Side-chain changes in a nanobody against a bacterial flavin reductase

The target is a bacterial flavin reductase, a member of a group of enzymes that reduce flavin cofactors.

Target sequence: MKRTPITFSQLKAQPFEIFNTGWFILSAGDFAKGEYNGMTISWGSFGTLWGKPFAMVVVRPQRHTLPFLDNGDSFTLSAFGPEHKDALKFFGSKSGAQFDKFKETGLIAEAAQSVAAPAIAEAELVIECRKTYADWMKPECFIDTKAIADWYPAKDFHKIVFGEVTAVSAVEKYWK

Starting nanobody: EVQLVESGGGLVQAGGSLRLSCVASGIEIALNFLAWYRQPPGNERDWVATIYDDITVYADSVKGRFTVSRDNAKNTLYLQMNSLEPEDTATYYCWDANNRIWGQGTLVTVSS

The predicted pose of the binder on its target:
């Protein structure tokens, strides 16, 4: 089933399930220039900030996608049906420094509706974001310090990146 | 049943090598935050190495000697330990942070 443009207020998704179980590919860079990268993520959030719909993602300093996210003004989040789970595993476990992940998985990068970062043709849901705020998680800001021991033994704290949602496209199950 | 099972421990001479395996069943570990910890006799568990996504990170005490890797087809986490020292003697455990489960441990003894 092909995605159609929808408004953000039409979007129906269970955020805990779609992130943690469904996963997204986070894509960044500039599709028109052929300078882009993507990685599978299972952590993030949606909501309202500064009166606008937002998405928030977190990226560790070592990820090859991070320079593309830092140098560009945008990112996209793409969700998929279960038939693409192996492709998502590849995007999550292999480095874009060593692999052309789109070529290796057969997923097709394409122009997004509203931002320079690519969308993915096979996605059931694409959320397009313009970056609005980014900062590193700081160890002194952790209230639950057990999280540092559990997730950051190497002190590789995530970068937090917020983006205003500028376009959404989805198959019917995400808006009906 | 969800479990992690370590194997490959044993007695080895200083300077030697061992390869530990951690096989997961009942869960998929492909994108999980997976780690090796070790517990020296009479001490707390110490972090050794972590693999997640395409990233590997190591404790300073093992950097350059140990390599963590993952085989998603076999649902298995590995720890290659080279240039072993008596101070590496410990029970080694694998840890899956996403599912919050430990393996049972495998004993490594490094003799001088």
């Amino acid at each position: 089933m092909k995605r159609t443009p929808i408004t953000f207020s039409q979007l129906k998704a269970q955020p805990f399930e779609i992130f943690n179980t469904g996963w997204f590919i986070l894509s960044a860079g500039d599709f028109a220039k052929g300078e882009y990268n993507g990685m599978t993520i299972s952590w993030g959030s949606f909501g309202t900030l500064w009166g606008k719909p937002f998405a928030m993602v977190v990226v560790r300093p070592q990820r090859h996608t991070l320079p593309f996210l830092d140098n560009g003004d945008s990112f996209t989040l793409s969700a998929f049906g279960p038939e693409h789970k192996d492709a998502l595993k590849f995007f999550g476990s292999k480095s874009g420094a060593q692999f052309d992940k789109f070529k290796e998985t057969g997923l097709i990068a394409e122009a997004a509706q509203s931002v320079a970062a690519p969308a993915i043709a096979e996605a059931e849901l694409v959320i397009e974001c313009r970056k609005t705020y980014a900062d590193w998680m700081k160890p002194e800001c952790f209230i639950d310090t057990k999280a540092i021991a559990d997730w950051y033994p190497a002190k590789d704290f995530h970068k937090i990146v917020f983006g205003e949602v500028t376009a959404v496209s989805a198959v019917e199950k995400y808006w009906k | 049943e969800v479990q992690l099972v370590e194997s490959g421990g044993g007695l080895v001479q200083a300077g030697g090598s061992l390869r530990l395996s951690c096989v997961a069943s009942g869960i998929e570990i492909a994108l999980n935050f997976l780690a090796w910890y070790r517990q020296p006799p009479g001490n707390e568990r110490d972090w050794v190495a972590t693999i997640y996504d395409d990233i590997t990170v190591y404790a300073d005490s093992v950097k350059g000697r140990f390599t963590v890797s993952r085989d998603n087809a076999k649902n298995t986490l590995y720890l290659q330990m080279n240039s072993l020292e008596p101070e590496d003697t410990a029970t080694y455990y694998c840890w899956d942070a996403n599912n919050r489960i430990w393996g049972q441990g495998t004993l490594v003894t490094v003799s001088s």

The site spans helices and loops. On the target, Lys89, Gly92, Ser93, Asp150 and Trp151 are helical, while Trp23, Arg60, Gln62, Arg63, Lys94, Ser95, Pro153, Ala154 and Asp156 lie in loops. The nanobody approaches with its three binding loops, CDR1 to CDR3, and part of its framework.

All structures and binding outcomes here are computational predictions, not measurements. Each variant is made from and compared with the template, the best design so far. Numbering runs sequentially along each chain, without an antibody scheme, and residues not marked as the target's belong to the nanobody.

1. The first variant carries p.Asn98Phe in CDR3, and computed binding is essentially unchanged. Asn98 only grazes target Trp151, whereas phenylalanine packs against it. Pairing two aromatic side chains can be favorable, but the added contact brings no evident benefit here, and the starting design remains the template.

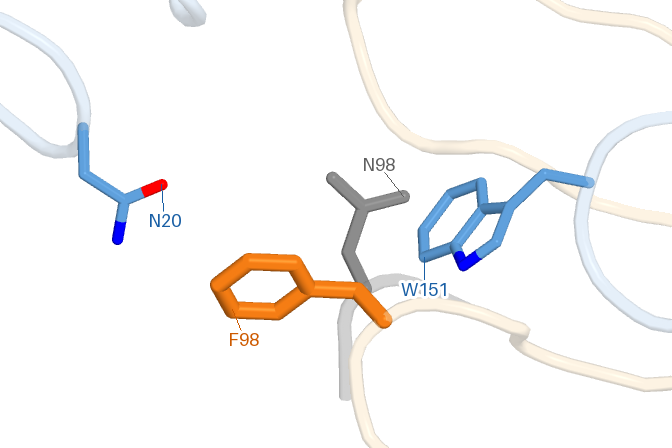
The p.Asn98Phe change near target Asn20 and Trp151, with the old side chain gray, the new one orange and target residues blue. The close-ups each come from a single predicted structure, whose polar contacts are dashed; the text goes by what most predictions agree on, which may be fewer bonds.

2. With p.Leu31Phe in CDR1, predicted binding is stronger. Leucine touches target Trp23, Thr40, Lys89, Gly92 and Ser93, while phenylalanine rests on target Lys89 and Ser93. Elsewhere, Trp95 gains packing against target Asp150, and Glu28 loses its salt bridge to target Lys89. The contacts do not readily explain the gain, though a flat ring may sit well against the lysine's hydrocarbon stem. This variant becomes the template.

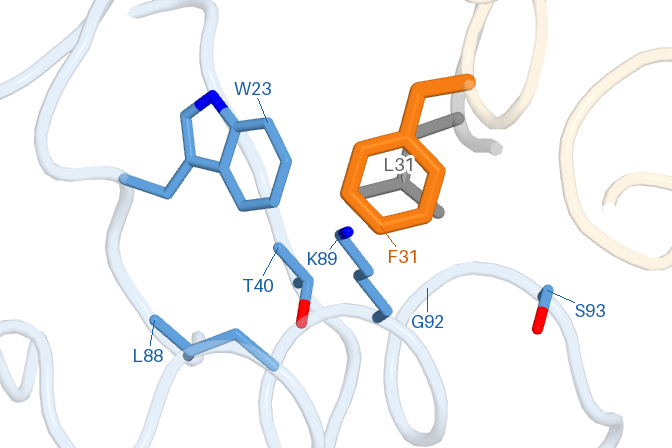
The p.Leu31Phe change among target Trp23, Thr40, Lys89, Gly92 and Ser93.

3. The CDR3 change p.Ala97Phe sends computed binding sharply down. Alanine packs against target Trp151. The ring also reaches target Asp150, but the pose shifts: Phe33 loses target Pro153, and framework Trp47 loses target Pro153 and Ala154. Thr50 meets that proline and the Glu28 salt bridge returns, without compensating. The larger side chain probably pushes the nanobody out of position.

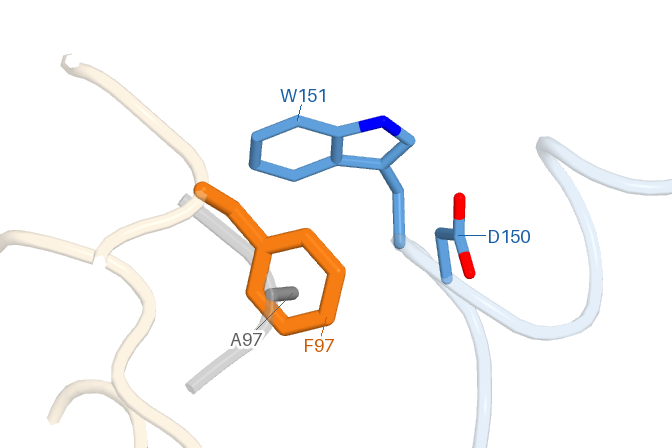
The p.Ala97Phe change beside target Asp150 and Trp151.

4. A variant with p.Ile55Ser in CDR2 is expected to be a weaker binder. Isoleucine lies against target Gln62 and Arg63, which the shorter serine hardly reaches. Long polar residues have nonpolar stems, and covering them is probably what isoleucine contributes.

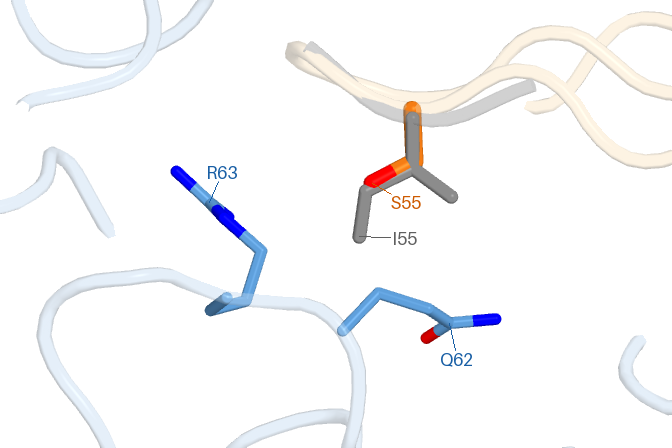
The p.Ile55Ser change beside target Gln62 and Arg63.

5. Next comes p.Asp53Tyr in CDR2, for which predicted binding is weaker. Tyrosine preserves packing on target Arg63 and Gly92 and hydrogen bonds to target Ser42, but gives up aspartate's salt bridge to target Arg63. Asp54 trades its hydrogen bond to target Ser95 for a backbone one to target Gly92, and Trp95 leaves target Asp150. The new bonds seem a poor exchange for the charge pair.

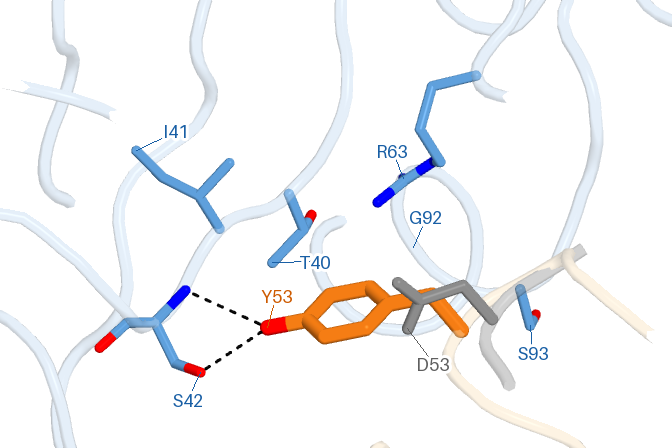
The p.Asp53Tyr change with target Ser42, Arg63, Gly92 and Ser93.

6. Combining p.Phe31His, p.Asp54Gly and p.Arg100Lys, one in each CDR, makes computed binding go down steeply. No reliable binding arrangement emerges. In the template, Phe31 packs on target Lys89 and Ser93, Asp54 pairs with target Arg63 and hydrogen bonds to target Ser95, and Arg100 pairs with target Asp150. Glycine cannot supply Asp54's side-chain bonds, but the loss cannot be assigned to any one change.

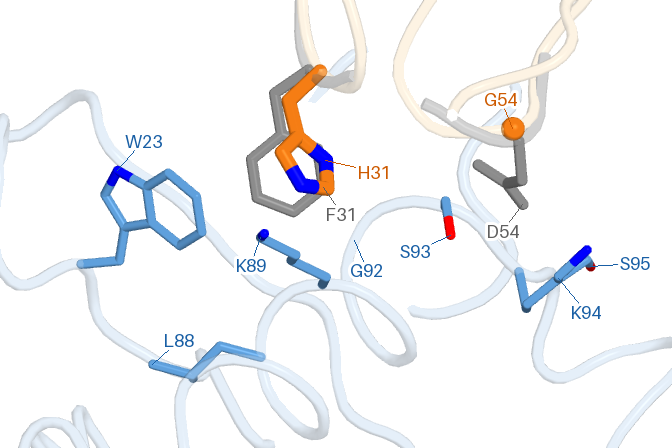
The p.Asp54Gly and p.Phe31His changes, laid onto the template's pose, near target Trp23, Lys89, Ser93, Lys94 and Ser95.

7. The variant bearing p.Phe33Leu in CDR1 is expected to be a much weaker binder. Phenylalanine spans target Arg60, Trp151 and Pro153, and leucine retains only the tryptophan. Hydrophobicity alone appears insufficient where a broad ring can touch all three. Glu28 regains its salt bridge, which evidently cannot rescue a poor fit elsewhere.

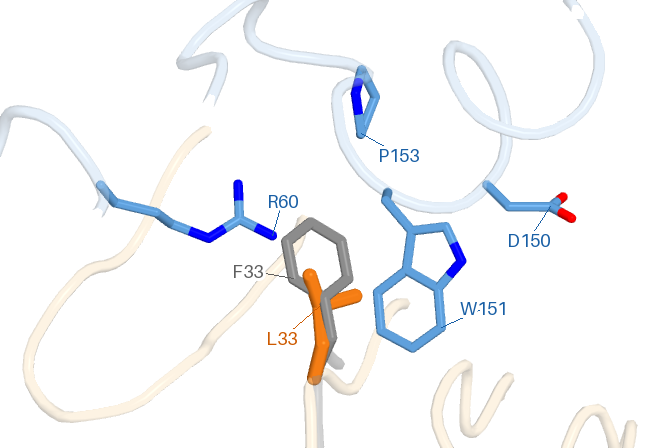
The p.Phe33Leu change among target Arg60, Asp150, Trp151 and Pro153.

8. After p.Phe31Asp, predicted binding is far weaker. The ring that packs on target Lys89 and Ser93 is gone, and the complex has no dependable pose. Although a nearby lysine might seem to invite an acid, this position probably needs nonpolar surface, and shielding a carboxylate from water is costly.

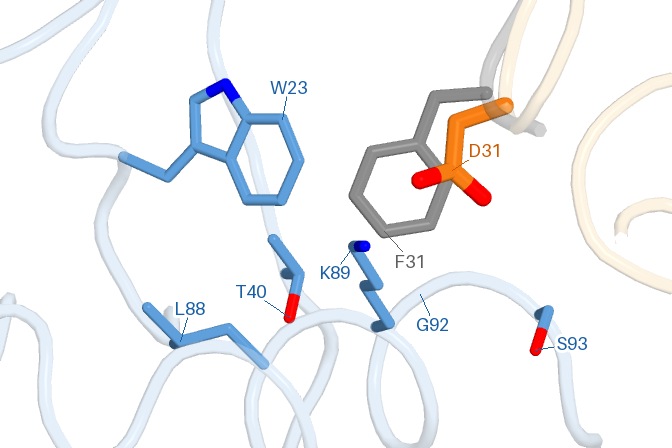
The p.Phe31Asp change, laid onto the template's pose, near target Trp23, Lys89, Gly92 and Ser93.

9. This variant combines p.Phe33Tyr, p.Asp54Met and p.Arg100Tyr, and computed binding goes down markedly. Tyr33 adds a hydrogen bond to the backbone of target Trp151 but loses target Pro153. Met54 keeps only packing on target Lys94, forfeiting the bonds to target Arg63 and Ser95. Tyr100 merely brushes target Lys146 and Asp150, removing a salt bridge along with a possible repulsion from the lysine. The lost charge pairs are plausible causes, though none is isolated.

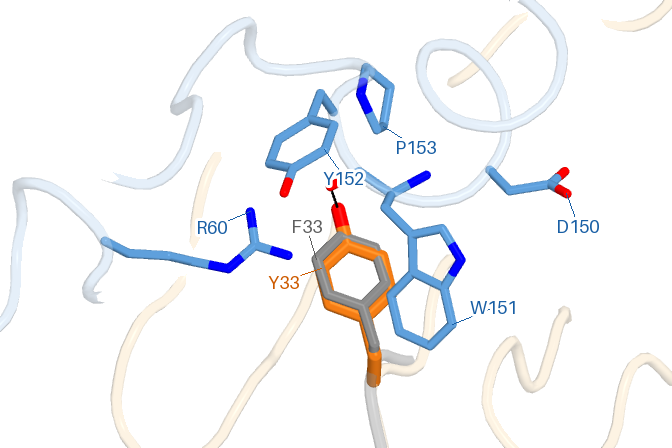
The p.Phe33Tyr change among target Arg60, Trp151, Tyr152 and Pro153.

10. Together, p.Phe31Leu, p.Tyr52Asn and p.Asp53Arg give what is expected to be a far weaker binder. Leu31 undoes the earlier gain and does not pack on target Lys89. Asn52 in CDR2 loses tyrosine's packing on target Arg60 and its hydrogen bonds to target Gln62 and Asp156. Arg53 bonds to the backbone of target Thr40 but puts a positive charge beside target Arg63, replacing attraction with likely repulsion. All three may contribute.

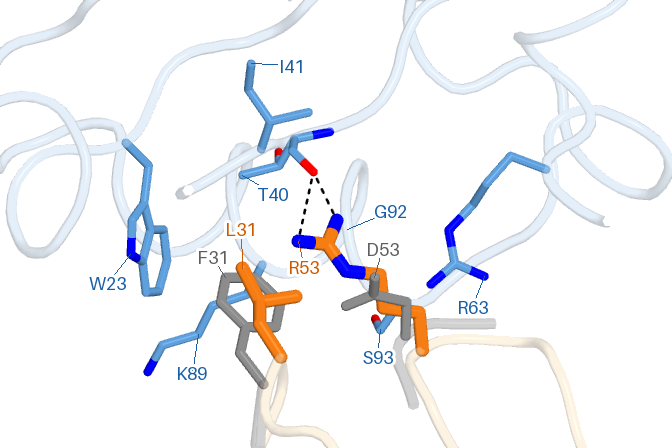
The p.Asp53Arg and p.Phe31Leu changes near target Trp23, Thr40, Arg63, Lys89 and Gly92.

11. Predicted binding is much weaker with p.Asn98Asp. In the current template, asparagine packs on target Trp151, whereas aspartate makes only glancing contact with target Trp43 and Trp151. Phe31 also loses target Lys89, while Glu28 regains it. A charge held close to the backbone may be awkward here, but these modest differences do not fully explain so large a drop.

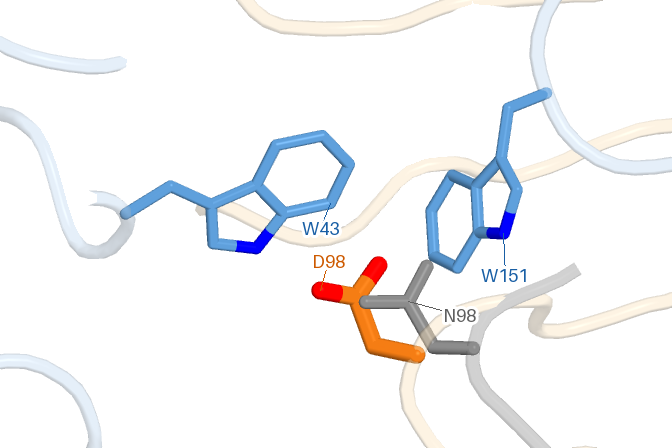
The p.Asn98Asp change near target Trp43 and Trp151.

12. With p.Ala97Leu, computed binding goes down a long way. Like phenylalanine, leucine adds target Asp150 to alanine's contact with target Trp151. Trp95 loses that aspartate and Trp47 loses target Ala154, although Glu28 and Ala30 gain contact with target Lys89. Similar results for an aromatic and an aliphatic side chain suggest that size is the problem.

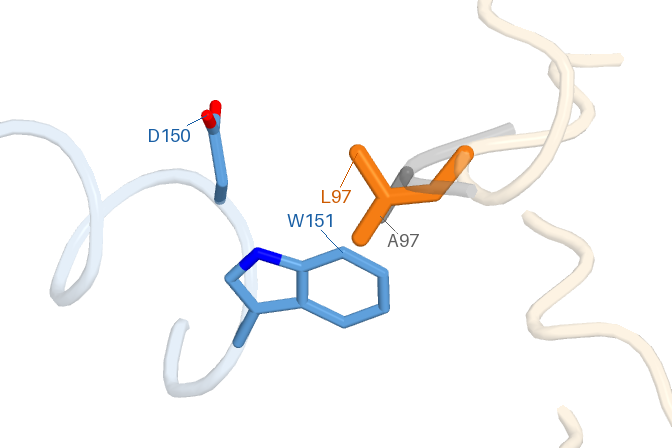
The p.Ala97Leu change beside target Asp150 and Trp151.

13. The p.Phe33Lys variant is expected to be a considerably weaker binder. The prediction settles on no credible pose, so lysine's contacts cannot be described. It removes the ring that lies against target Arg60, Trp151 and Pro153 and could bring a positive charge near that arginine, both plausible penalties.

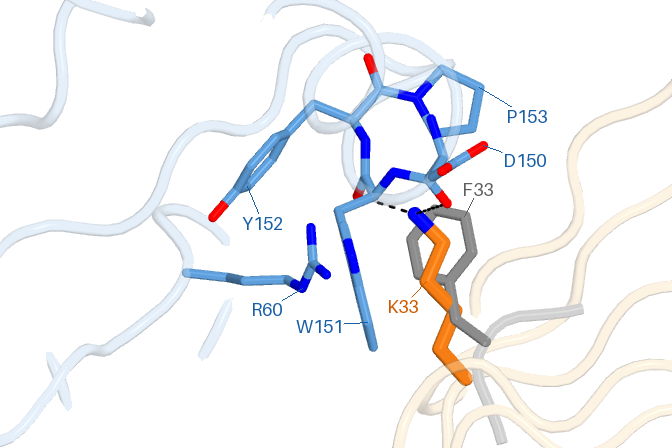
The p.Phe33Lys change with target Arg60, Asp150, Trp151 and Pro153.

14. When p.Asp53Gly and p.Thr56Pro in CDR2 accompany p.Asn99Gly in CDR3, predicted binding is far weaker. The nanobody's placement becomes uncertain. Of the replaced residues, only Asp53 has steady contacts, including its salt bridge to target Arg63. Losing these may matter, but glycine and proline can also reshape loops, and the effects cannot be separated.

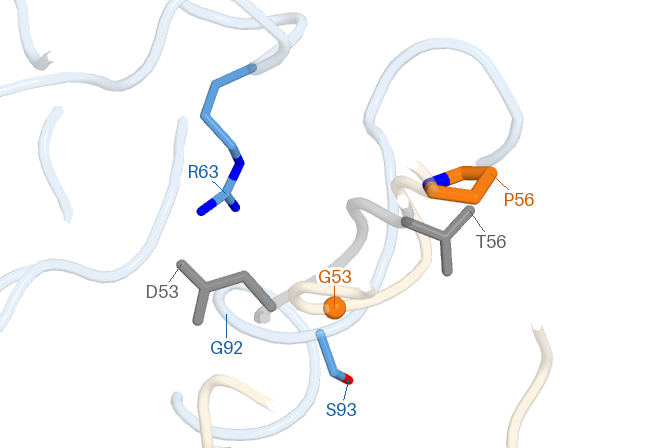
The p.Asp53Gly and p.Thr56Pro changes with target Arg63, Gly92 and Ser93.

15. Introducing p.Val57Asn in CDR2 makes computed binding go up. Valine simply packs against target Ala154. Asparagine keeps that contact and adds hydrogen bonds to target Gln62 and Asp156, although Tyr52 loses its packing on target Arg60. An amide can both donate and accept hydrogen bonds, which probably suits these polar neighbors. The change joins Phe31 in the template.

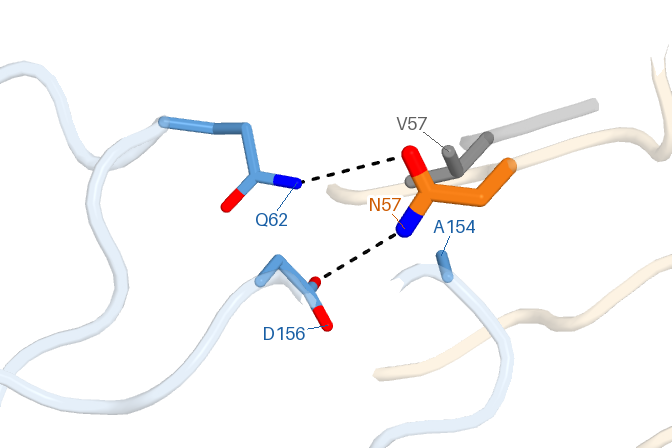
The p.Val57Asn change among target Gln62, Ala154 and Asp156.

16. On this template, p.Asn98Glu leaves predicted binding about the same. Glutamate packs against target Trp151, as asparagine does. Negative charge alone is therefore unlikely to explain the aspartate result: the longer side chain may maintain packing while holding its charge farther out, though the templates also differ. Asn98 stays.

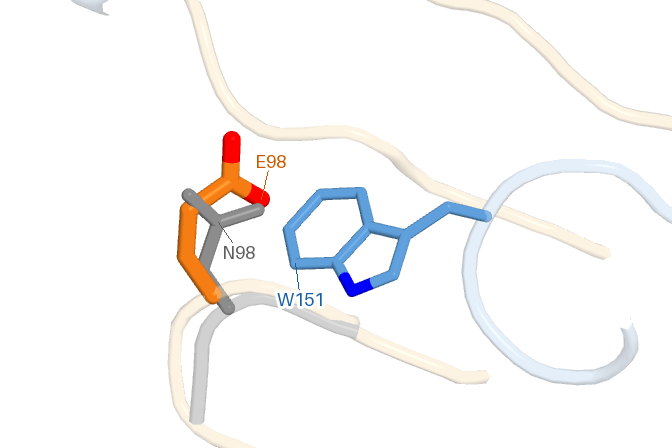
The p.Asn98Glu change beside target Trp151.

17. A variant with p.Ile29Val and p.Ala30Glu in CDR1 and p.Tyr52Glu in CDR2 is expected to be a stronger binder. Position 29 has no lasting target contact before or after. Glu30 packs against and hydrogen bonds to target Ser93, where alanine had no steady partner. Glu52 turns tyrosine's faint contact with target Arg60 into a salt bridge. Either glutamate could plausibly help, but neither is tested alone. All three changes enter the template.

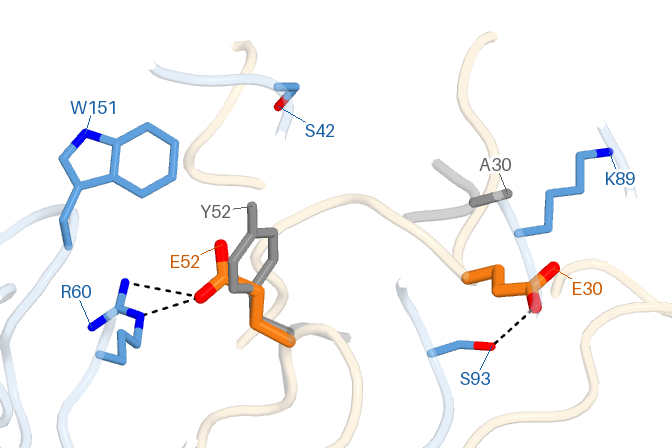
The p.Tyr52Glu and p.Ala30Glu changes near target Ser42, Arg60, Lys89, Ser93 and Trp151.

18. Applied to the updated template, p.Ala97Phe makes computed binding go down sharply. The ring touches target Asp150 and Pro153 as well as Trp151. Meanwhile, framework Tyr37 loses its hydrogen bond to the backbone of target Ala149, Trp95 loses target Asp150, and Asn98 loses target Trp151. Once more, bulk here seems to gain contacts at its neighbors' expense.

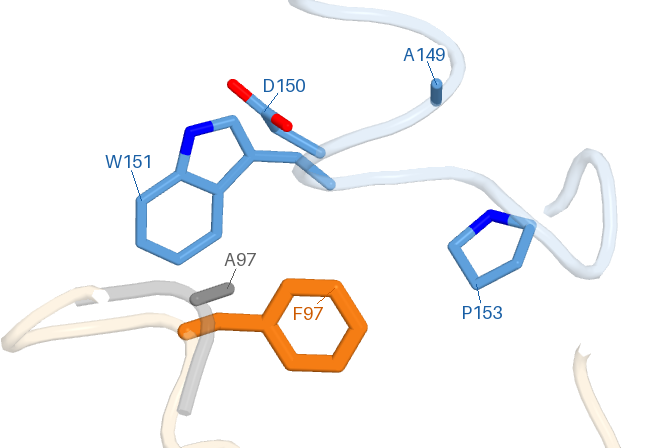
The p.Ala97Phe change with target Ala149, Asp150, Trp151 and Pro153.

The best design overall is variant 17, carrying p.Ile29Val, p.Ala30Glu, p.Leu31Phe, p.Tyr52Glu and p.Val57Asn. Its predicted binding is much stronger than that of the starting nanobody, and its interface is modelled with confidence.

Final sequence: EVQLVESGGGLVQAGGSLRLSCVASGIEVEFNFLAWYRQPPGNERDWVATIEDDITNYADSVKGRFTVSRDNAKNTLYLQMNSLEPEDTATYYCWDANNRIWGQGTLVTVSS

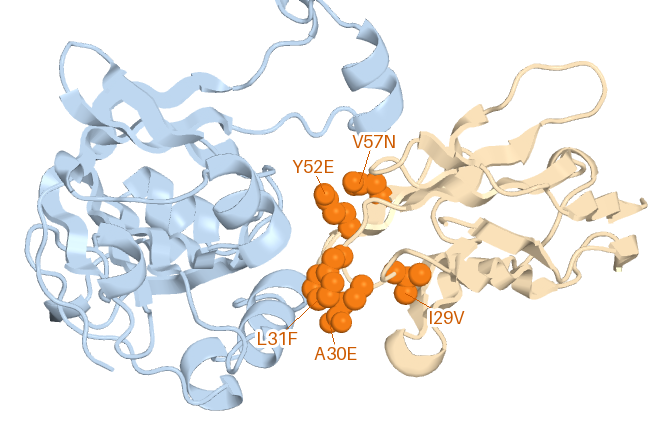
The whole final complex, with the target pale blue, the nanobody pale orange and side chains that differ from the start as orange spheres.

Against this target, the predictions favor phenylalanine at two positions: 31, against target Trp23 and Lys89, and 33, across target Arg60, Trp151 and Pro153. A small alanine at 97 appears to leave room for Tyr37, Trp47 and Trp95 to meet the target stretch from Ala149 to Ala154. Position 98 accepts several side chains that pack on target Trp151.

In CDR2, the favored design presents acids to the target's arginines, with Glu52 facing target Arg60 and Asp53 and Asp54 facing target Arg63. Ile55 supplies nonpolar packing, and Asn57 hydrogen bonds to target Gln62 and Asp156. Elsewhere, Glu28, Glu30 and Arg100 meet target Lys89, Ser93 and Asp150, respectively. Among these polar residues, only Asp53 and Asn57 have support from single changes.

The predictions argue against bulk at 97, aspartate at 31 or 98, leucine or lysine at 33, serine at 55 and removal of the charge at 53. They favor new contacts that leave the surrounding interface largely in place.